A nanobody against a LIM zinc-binding domain-containing protein from Tylenchina

The surface covered by this nanobody (VHH) combines loops and short helical stretches of a LIM zinc-binding domain-containing protein from Tylenchina, and mixes cysteines, aromatic rings and charged side chains. All structures, and all judgments of whether a mutation helps or harms binding, are computed rather than measured.

Target sequence: MNFSSGPRRKICYLCKQPIDVMAPKVEIQRQTVHKECFRCCICDEHLLPGYCAMDDGLCQIDFLFNHFGPLWFCHKHMMLGSGEKLEMLKQKMRNAGVNIA

Starting binder: QVQLVESGGGLVQAGGSLRLSCAASGRLSEFSTVGWFRQAQGKEREFVATIYSSSGRTYYTNSVKGRFTISRDDATNTVYLQMNSLKPEDTAIYYCAAALRFPASEELFKELALYWGQGTQVTVSS

Modelled complex:
């Protein structure tokens, strides 16, 4: 079901859906996202601009991107090494019952 | 693999109610969102409702707002869809879907890293 031609709404970079004009949004690196979508890959806590980071190395791993999308981490988890973050994401997948190649 | 199993479908008269259940082989709380899609014969699969694991916040497509309620019980590892005031237009196969990240978007739930159940038929007679 598609919305009709209408207001100039931005598209959330993370979920790819229009952001209602009234909905809370965050601007990150010239991209707009729903505030509700801007969450840590590991713990799902809301992210705060300036207190979060991507992991460039992990973003190169195709199966992670396929399952998690862009890999943003909260203040607590961004301090971990990439190997530790990877293992935590793999464990999250295992706990969910997702097969890991 | 993740296995999502829907139940609770069936035949019901217009105005009636049904409660769908989605159980999983893995821990549902590990998914960022769990939700429901439906597909009527001859139509594309469409978003119905979703619930966020961490906040409990819910989203609904416009045609079901006020009639359908999605809920979650972590103790039983189950997500429910309570469907009230059913209409013949609600007739469809209902699918449970889960995502490790991000929300109820029709585009995301159809394309990226989604885990689907087999579906349960809901038929609403006039």
């Amino acid at each position: 079901m598609n919305f009709s031609s209408g207001p100039r709404r931005k598209i959330c970079y993370l979920c790819k859906q229009p952001i209602d004009v009234m909905a809370p949004k965050v601007e990150i690196q010239r991209q707009t996202v729903h505030k509700e979508c801007f969450r840590c890959c590991i713990c799902d806590e809301h992210l705060l601009p300036g207190y979060c980071a991507m992991d460039d190395g992990l973003c190169q791993i195709d199966f992670l991107f396929n399952h998690f999308g862009p890999l943003w981490f909260c203040h607590k988890h961004m301090m971990l090494g990439s190997g530790e973050k990877l293992e935590m994401l793999k464990q999250k997948m295992r706990n969910a019952g997702v097969n890991i190649a | 693999q993740v296995q999502l199993v829907e139940s609770g479908g069936g035949l019901v008269q217009a105005g009636g109610s049904l409660r769908l259940s989605c159980a999983a082989s893995g821990r549902l709380s590990e998914f960022s969102t769990v939700g429901w899609f439906r597909q009527a014969q001859g139509k594309e699969r469409e978003f119905v409702a979703t619930i966020y694991s961490s906040s409990g916040r819910t989203y609904y497509t416009n045609s079901v707002k006020g009639r359908f309620t999605i809920s979650r019980d972590d103790a039983t590892n189950t997500v429910y869809l309570q469907m009230n005031s059913l209409k013949p237009e609600d007739t469809a196969i209902y699918y449970c879907a889960a995502a490790l990240r991000f929300p109820a978007s029709e585009e995301l739930f159809k394309e990226l890293a989604l885990y689907w159940g087999q579906g349960t038929q809901v038929t609403v007679s006039s």

Numbering is sequential along each chain, not by an antibody scheme. Initially, the binder's CDR1 and N-terminus lie against the target's C-terminal stretch, from Lys92 to Val98. CDR2 meets target Glu36 and Arg39, while CDR3 spans from target Cys15 to His67 and Phe68. Each variant is built on and compared with the running best, at first the starting binder.

1. Against the target, the F31I/S55G form is predicted to perform worse than the starting binder. Binder Phe31 in CDR1 had rested on target Ala96 and Val98, and Ser55 in CDR2 had hydrogen-bonded to target Glu36. The variant cannot be placed reliably, so its contacts are unknown and neither mutation can be singled out.

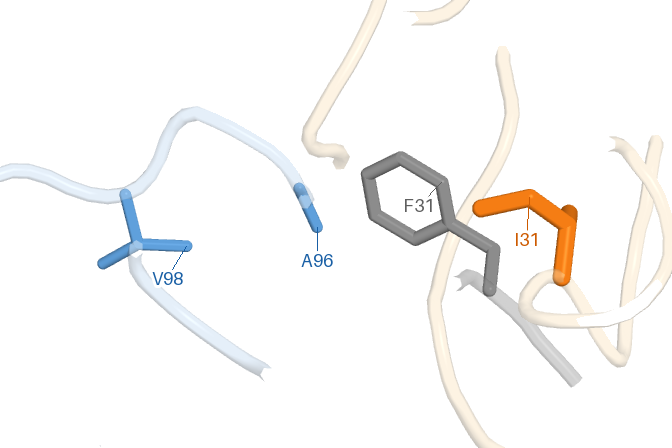
F31I beside target Ala96 and Val98, with old side chains gray, new ones orange and target residues blue in all close-ups. Here and below, any dashes link polar atoms that lie close in one sampled model; some don't hold up in repeat predictions, and the text doesn't count them.

2. For L100F, the computed verdict is a greatly improved binder. In CDR3, Leu100 touched target His67, Phe68 and Met93; phenylalanine keeps these and also reaches Lys92, Ala96 and Val98. The broader ring probably fills this largely nonpolar site better. The binder shifts, and its Glu30 loses a salt bridge and hydrogen bond to target Lys92. L100F is carried forward.

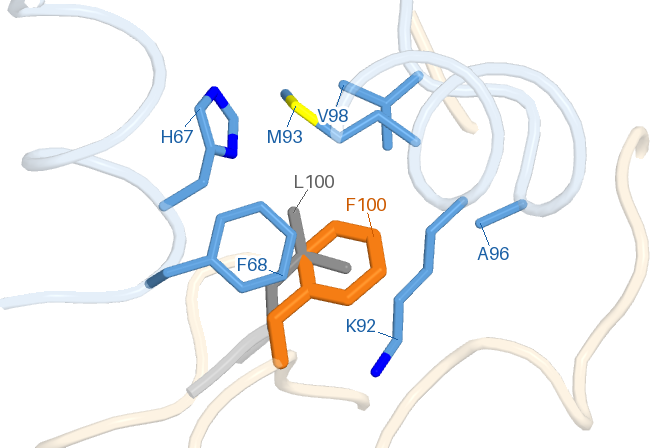
L100F among target His67, Phe68, Lys92, Met93, Ala96 and Val98.

3. For F102Y/L112D, the predicted outcome is a loss of affinity. CDR3 residue 102 moves from target Arg39 to Cys15 and Cys37, while residue 112 has no lasting target contact in either form. Replacing leucine with a charge might unsettle the loop, but the two effects are not separated.

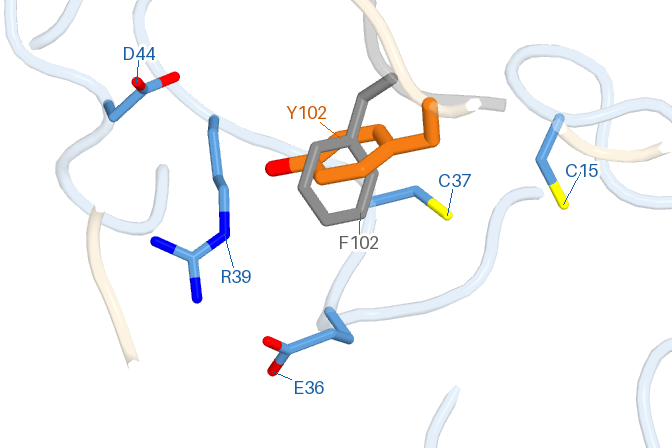
F102Y with target Cys15, Glu36, Cys37, Arg39 and Asp44, the old binder overlaid on the new pose.

4. With A104P installed, the nanobody is expected to be an inferior binder. Ala104 in CDR3 lay against target His34, whereas proline finds no stable partner. Proline also restricts the backbone and removes its amide hydrogen, which may not suit this loop.

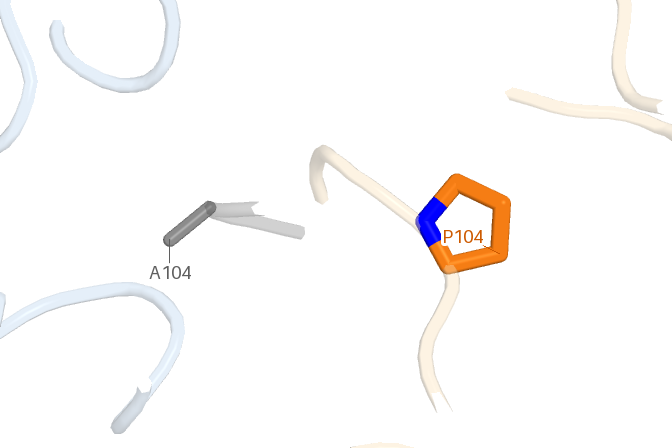
A104P, the old binder overlaid on the new pose, with no target residue near enough to draw.

5. The F102Y/P103I variant's modelled binding outperforms the running best. Binder Tyr102 keeps the contact with target Arg39, adds Glu36 and Cys37, and hydrogen-bonds to Glu36, as its hydroxyl allows. Pro103 only grazed target Cys37, and Ile103 holds no contact, though it may free the backbone. Binder Glu30 regains its bonds to target Lys92 and adds one to Asn95. Both mutations are retained, with the credit undivided.

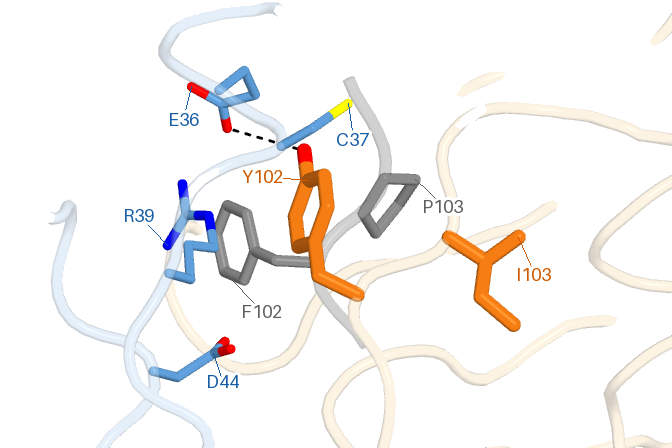
F102Y/P103I with target Glu36, Cys37, Arg39 and Asp44.

6. Engineered into the running best, A104P/A113Y is predicted to loosen binding greatly. Pro104 settles on target Cys37, which alanine only brushed, and CDR3 residue 113 has no persistent contact before or after. Binder Ser105 and Leu108 lose packing against target Cys15, Lys16 and Gln17, suggesting a displaced loop.

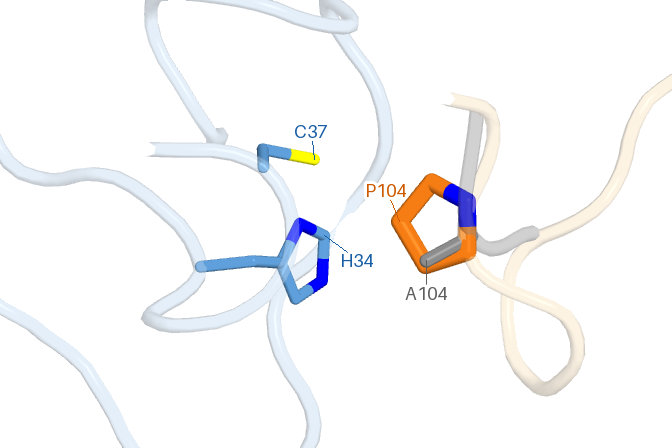
A104P with target His34 and Cys37, the old binder overlaid on the new pose.

7. The F109T form is computed to perform worse than the running best. Neither side chain at this CDR3 position engages the target consistently, yet the binder loses hydrogen bonds from Glu30 to target Asn95, Ser54 to Asp44 and Tyr102 to Glu36. The ring may support the loop's shape from within.

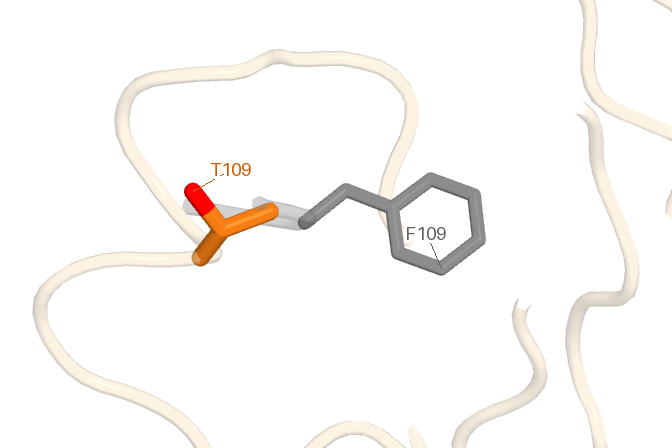
F109T, the old binder overlaid on the new pose, with no target residue in drawing range.

8. For R27M/S105K, the predicted verdict is an impaired binder. Met27 in CDR1 preserves arginine's packing and backbone hydrogen bond with target Asn95. In CDR3, Lys105 gives up serine's hydrogen bond to target Gln17 and lies against Cys15 and His34 instead. That lost bond is a plausible but unisolated cause.

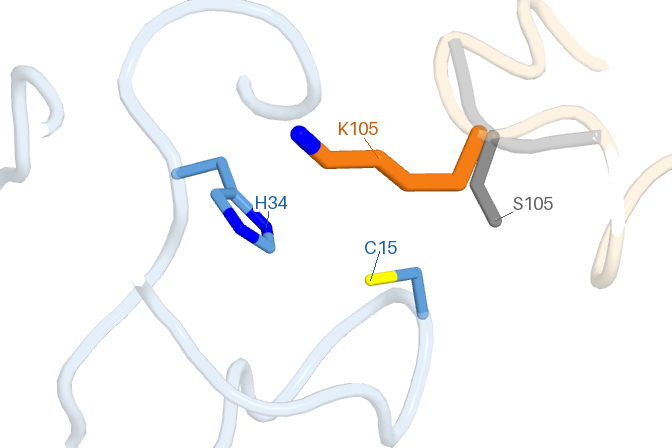
S105K with target Cys15 and His34, the old binder overlaid on the new pose.

9. For A104P alone, now in the Tyr102/Ile103 background, the computed outcome is reduced affinity. Proline presses on target Cys15 and Cys37, which alanine merely skimmed, but binder Leu108 loses target Lys16. Closer local contact apparently does not repay the constraint on the loop.

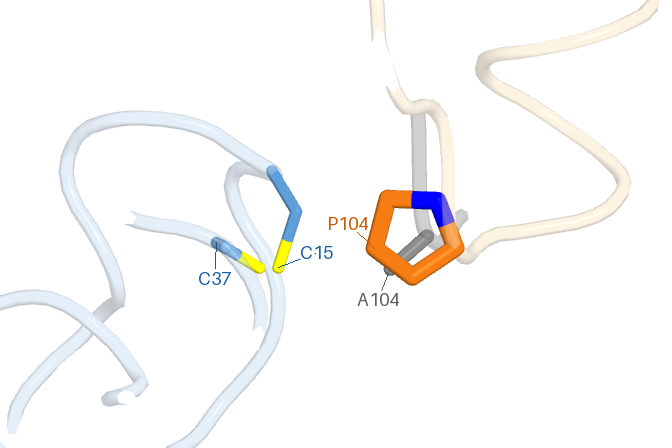
A104P beside target Cys15 and Cys37.

10. With S55G/A104P installed, the nanobody is expected to bind less well. Gly55 drops serine's marginal contact with target Glu36, and neighboring binder Ser54 loses its hold on target Asp44. Pro104 again meets target Cys15 and Cys37. Since proline is unfavorable alone, the glycine's contribution is unclear.

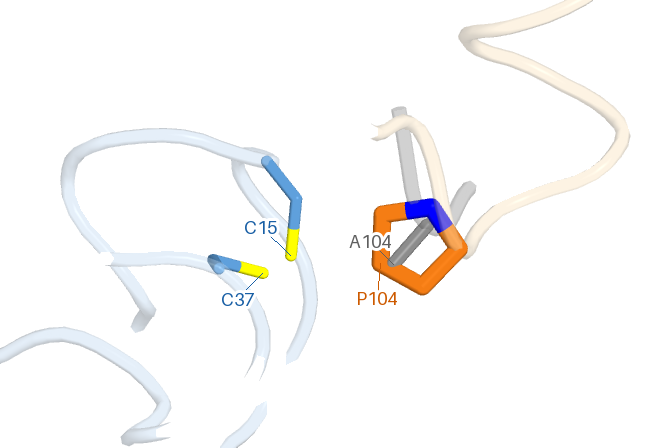
The A104P mutation of this variant, with target Cys15 and Cys37.

11. The I103P/K110E variant's predicted binding falls far below the running best. Neither CDR3 position holds a target contact before or after, but binder Glu30 loses its bonds to target Lys92 and Asn95. The restored proline or the reversed charge may act indirectly, through loop shape or electrostatics.

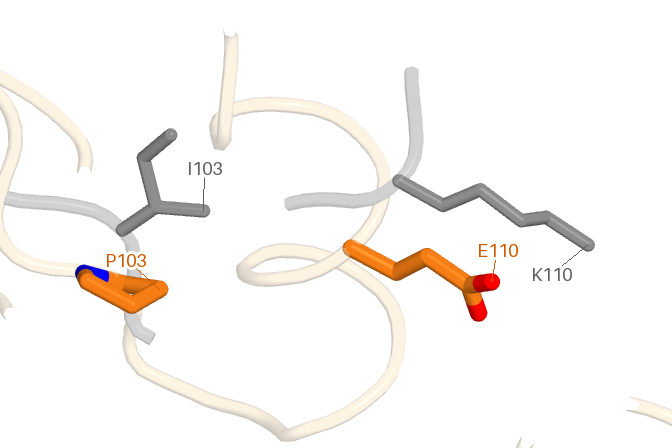
I103P/K110E, with no target residue close enough to show.

12. Introducing F31M/Y102F is predicted to weaken binding. Met31 scarcely reaches target Ala96, on which phenylalanine rested. Phe102 keeps tyrosine's packing against target Glu36, Cys37 and Arg39 but cannot hydrogen-bond to Glu36. Either loss could contribute.

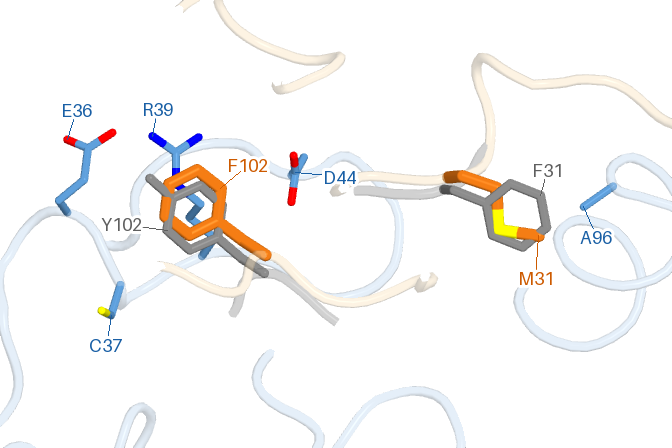
F31M/Y102F with target Glu36, Cys37, Arg39, Asp44 and Ala96.

13. Against the target, the R101S form is modelled as performing far worse than the running best. Arg101 in CDR3 lay along target Phe68 and Gly69, whereas serine only grazes His67 and Phe68. Binder Glu30 also loses its salt bridge to target Lys92. Arginine's length, and perhaps its charge, appears important here.

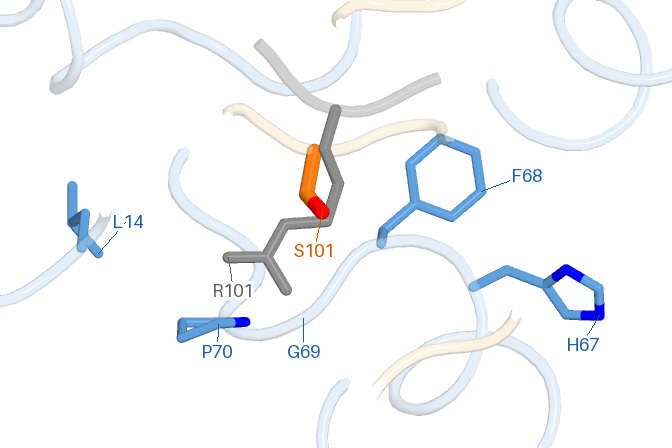
R101S with target Leu14, His67, Phe68, Gly69 and Pro70.

14. For R101N/S105K, the computed verdict is a severely impaired binder. Asn101 touches target Phe68 and hydrogen-bonds to its backbone but misses Gly69. Lys105 stays against target Gln17 without serine's hydrogen bond. The result fits a need for arginine's reach, although the lysine may share the blame.

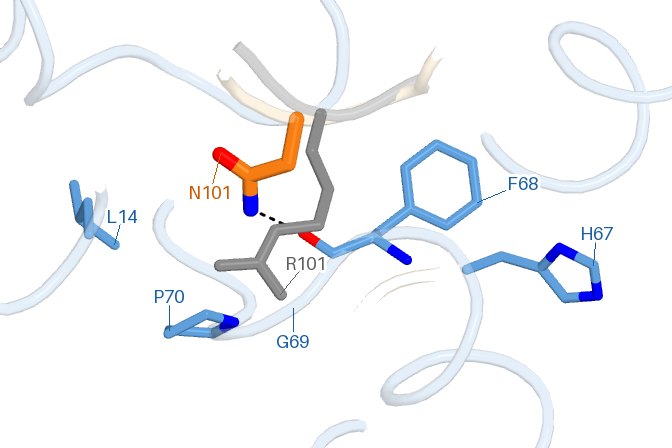
R101N with target Leu14, His67, Phe68, Gly69 and Pro70.

15. For G26L/A104M, the predicted outcome is a large loss of affinity. Leu26 in CDR1 lies on target Asn95, Ala96 and Gly97, which glycine hardly touched, and Met104 reaches target Glu36 and Cys37. Meanwhile binder Tyr102 loses target Cys37 and Leu108 loses Lys16, so the added bulk may displace existing contacts.

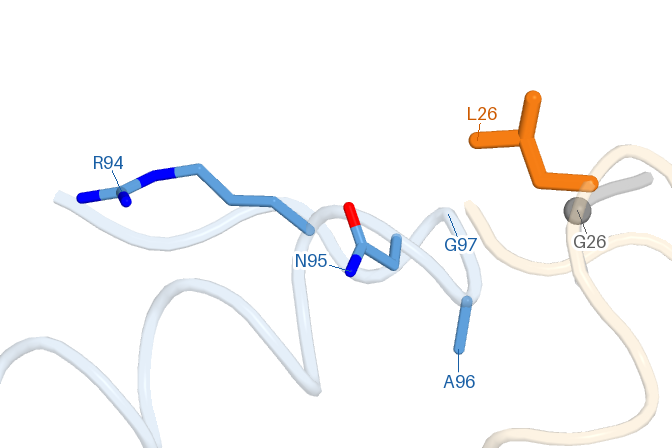
G26L with target Arg94, Asn95, Ala96 and Gly97.

16. With G26Q/A104V installed, the nanobody is expected to be a markedly inferior binder. Gln26 meets target Ala96 and Gly97, and Val104 meets target Glu36, but hydrogen bonds from binder Ser54 to target Asp44 and Ser105 to Gln17 disappear. Small residues again seem preferred, though which position matters more is unresolved.

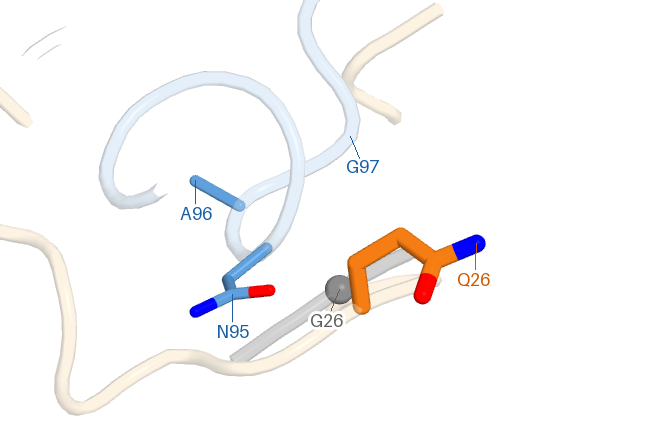
G26Q with target Asn95, Ala96 and Gly97.

17. The E107S/A113Y variant's computed binding outperforms the running best. In CDR3, Ser107 lies against target Gln17, where glutamate had no lasting contact; Tyr113, like alanine, has none. Binder Ala104 gains target His34, and Ser105 now hydrogen-bonds to target Glu36 while Tyr102 ceases to. The loop seems to resettle favorably, though neither mutation is tested alone. Both are kept.

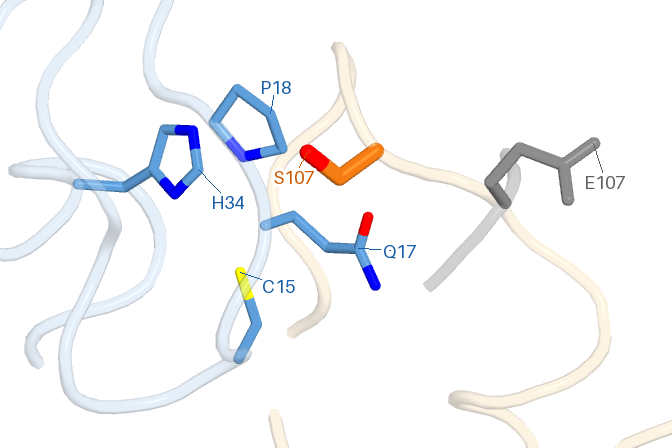
E107S with target Cys15, Gln17, Pro18 and His34, the old binder overlaid on the new pose.

The best design overall is variant 17, carrying L100F/F102Y/P103I/E107S/A113Y. It is predicted to bind far better than the starting binder, with a confidently modelled interface.

Final binder: QVQLVESGGGLVQAGGSLRLSCAASGRLSEFSTVGWFRQAQGKEREFVATIYSSSGRTYYTNSVKGRFTISRDDATNTVYLQMNSLKPEDTAIYYCAAAFRYIASESLFKELYLYWGQGTQVTVSS

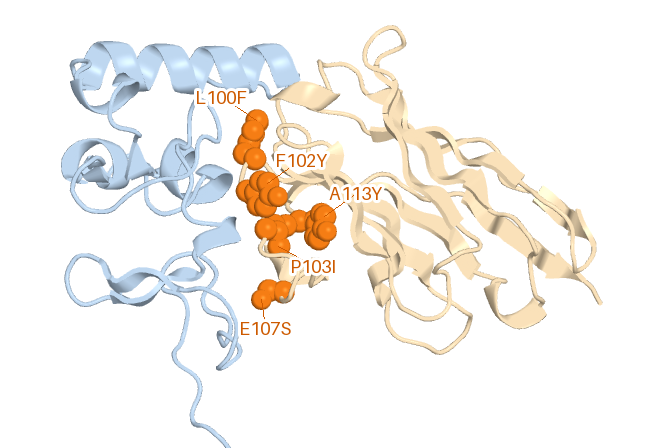
The final complex, target pale blue and binder pale orange, with side chains that differ from the start as orange spheres.

The predictions favor, above all, an aromatic ring at binder position 100, filling the site formed by target His67, Phe68, Met93, Ala96 and Val98, and a long arginine at 101 against target Phe68. These have the clearest support from single mutations. With less certainty, they favor Tyr102 against target Glu36, Cys37 and Arg39, followed by isoleucine rather than proline at 103. Small residues suit the next stretch of CDR3: Ala104 by target His34, Ser105 bonding to Glu36, and Ser107 by Gln17. Binder Phe109, which also meets target Gln17 in the final model, is better kept than changed to threonine.

Outside CDR3, the favored design holds the target's C-terminal stretch through the backbones of binder Val2 and Arg27, a salt bridge from Glu30 to target Lys92, and Phe31 on target Ala96. The predictions argue against proline at 104 and short side chains at 101. From paired mutations only, they also discourage added bulk at 26 or 104, lysine at 105, glycine at 55, and acidic residues at 110 or 112. New contacts at a mutated position are a poor guide when neighboring ones are lost.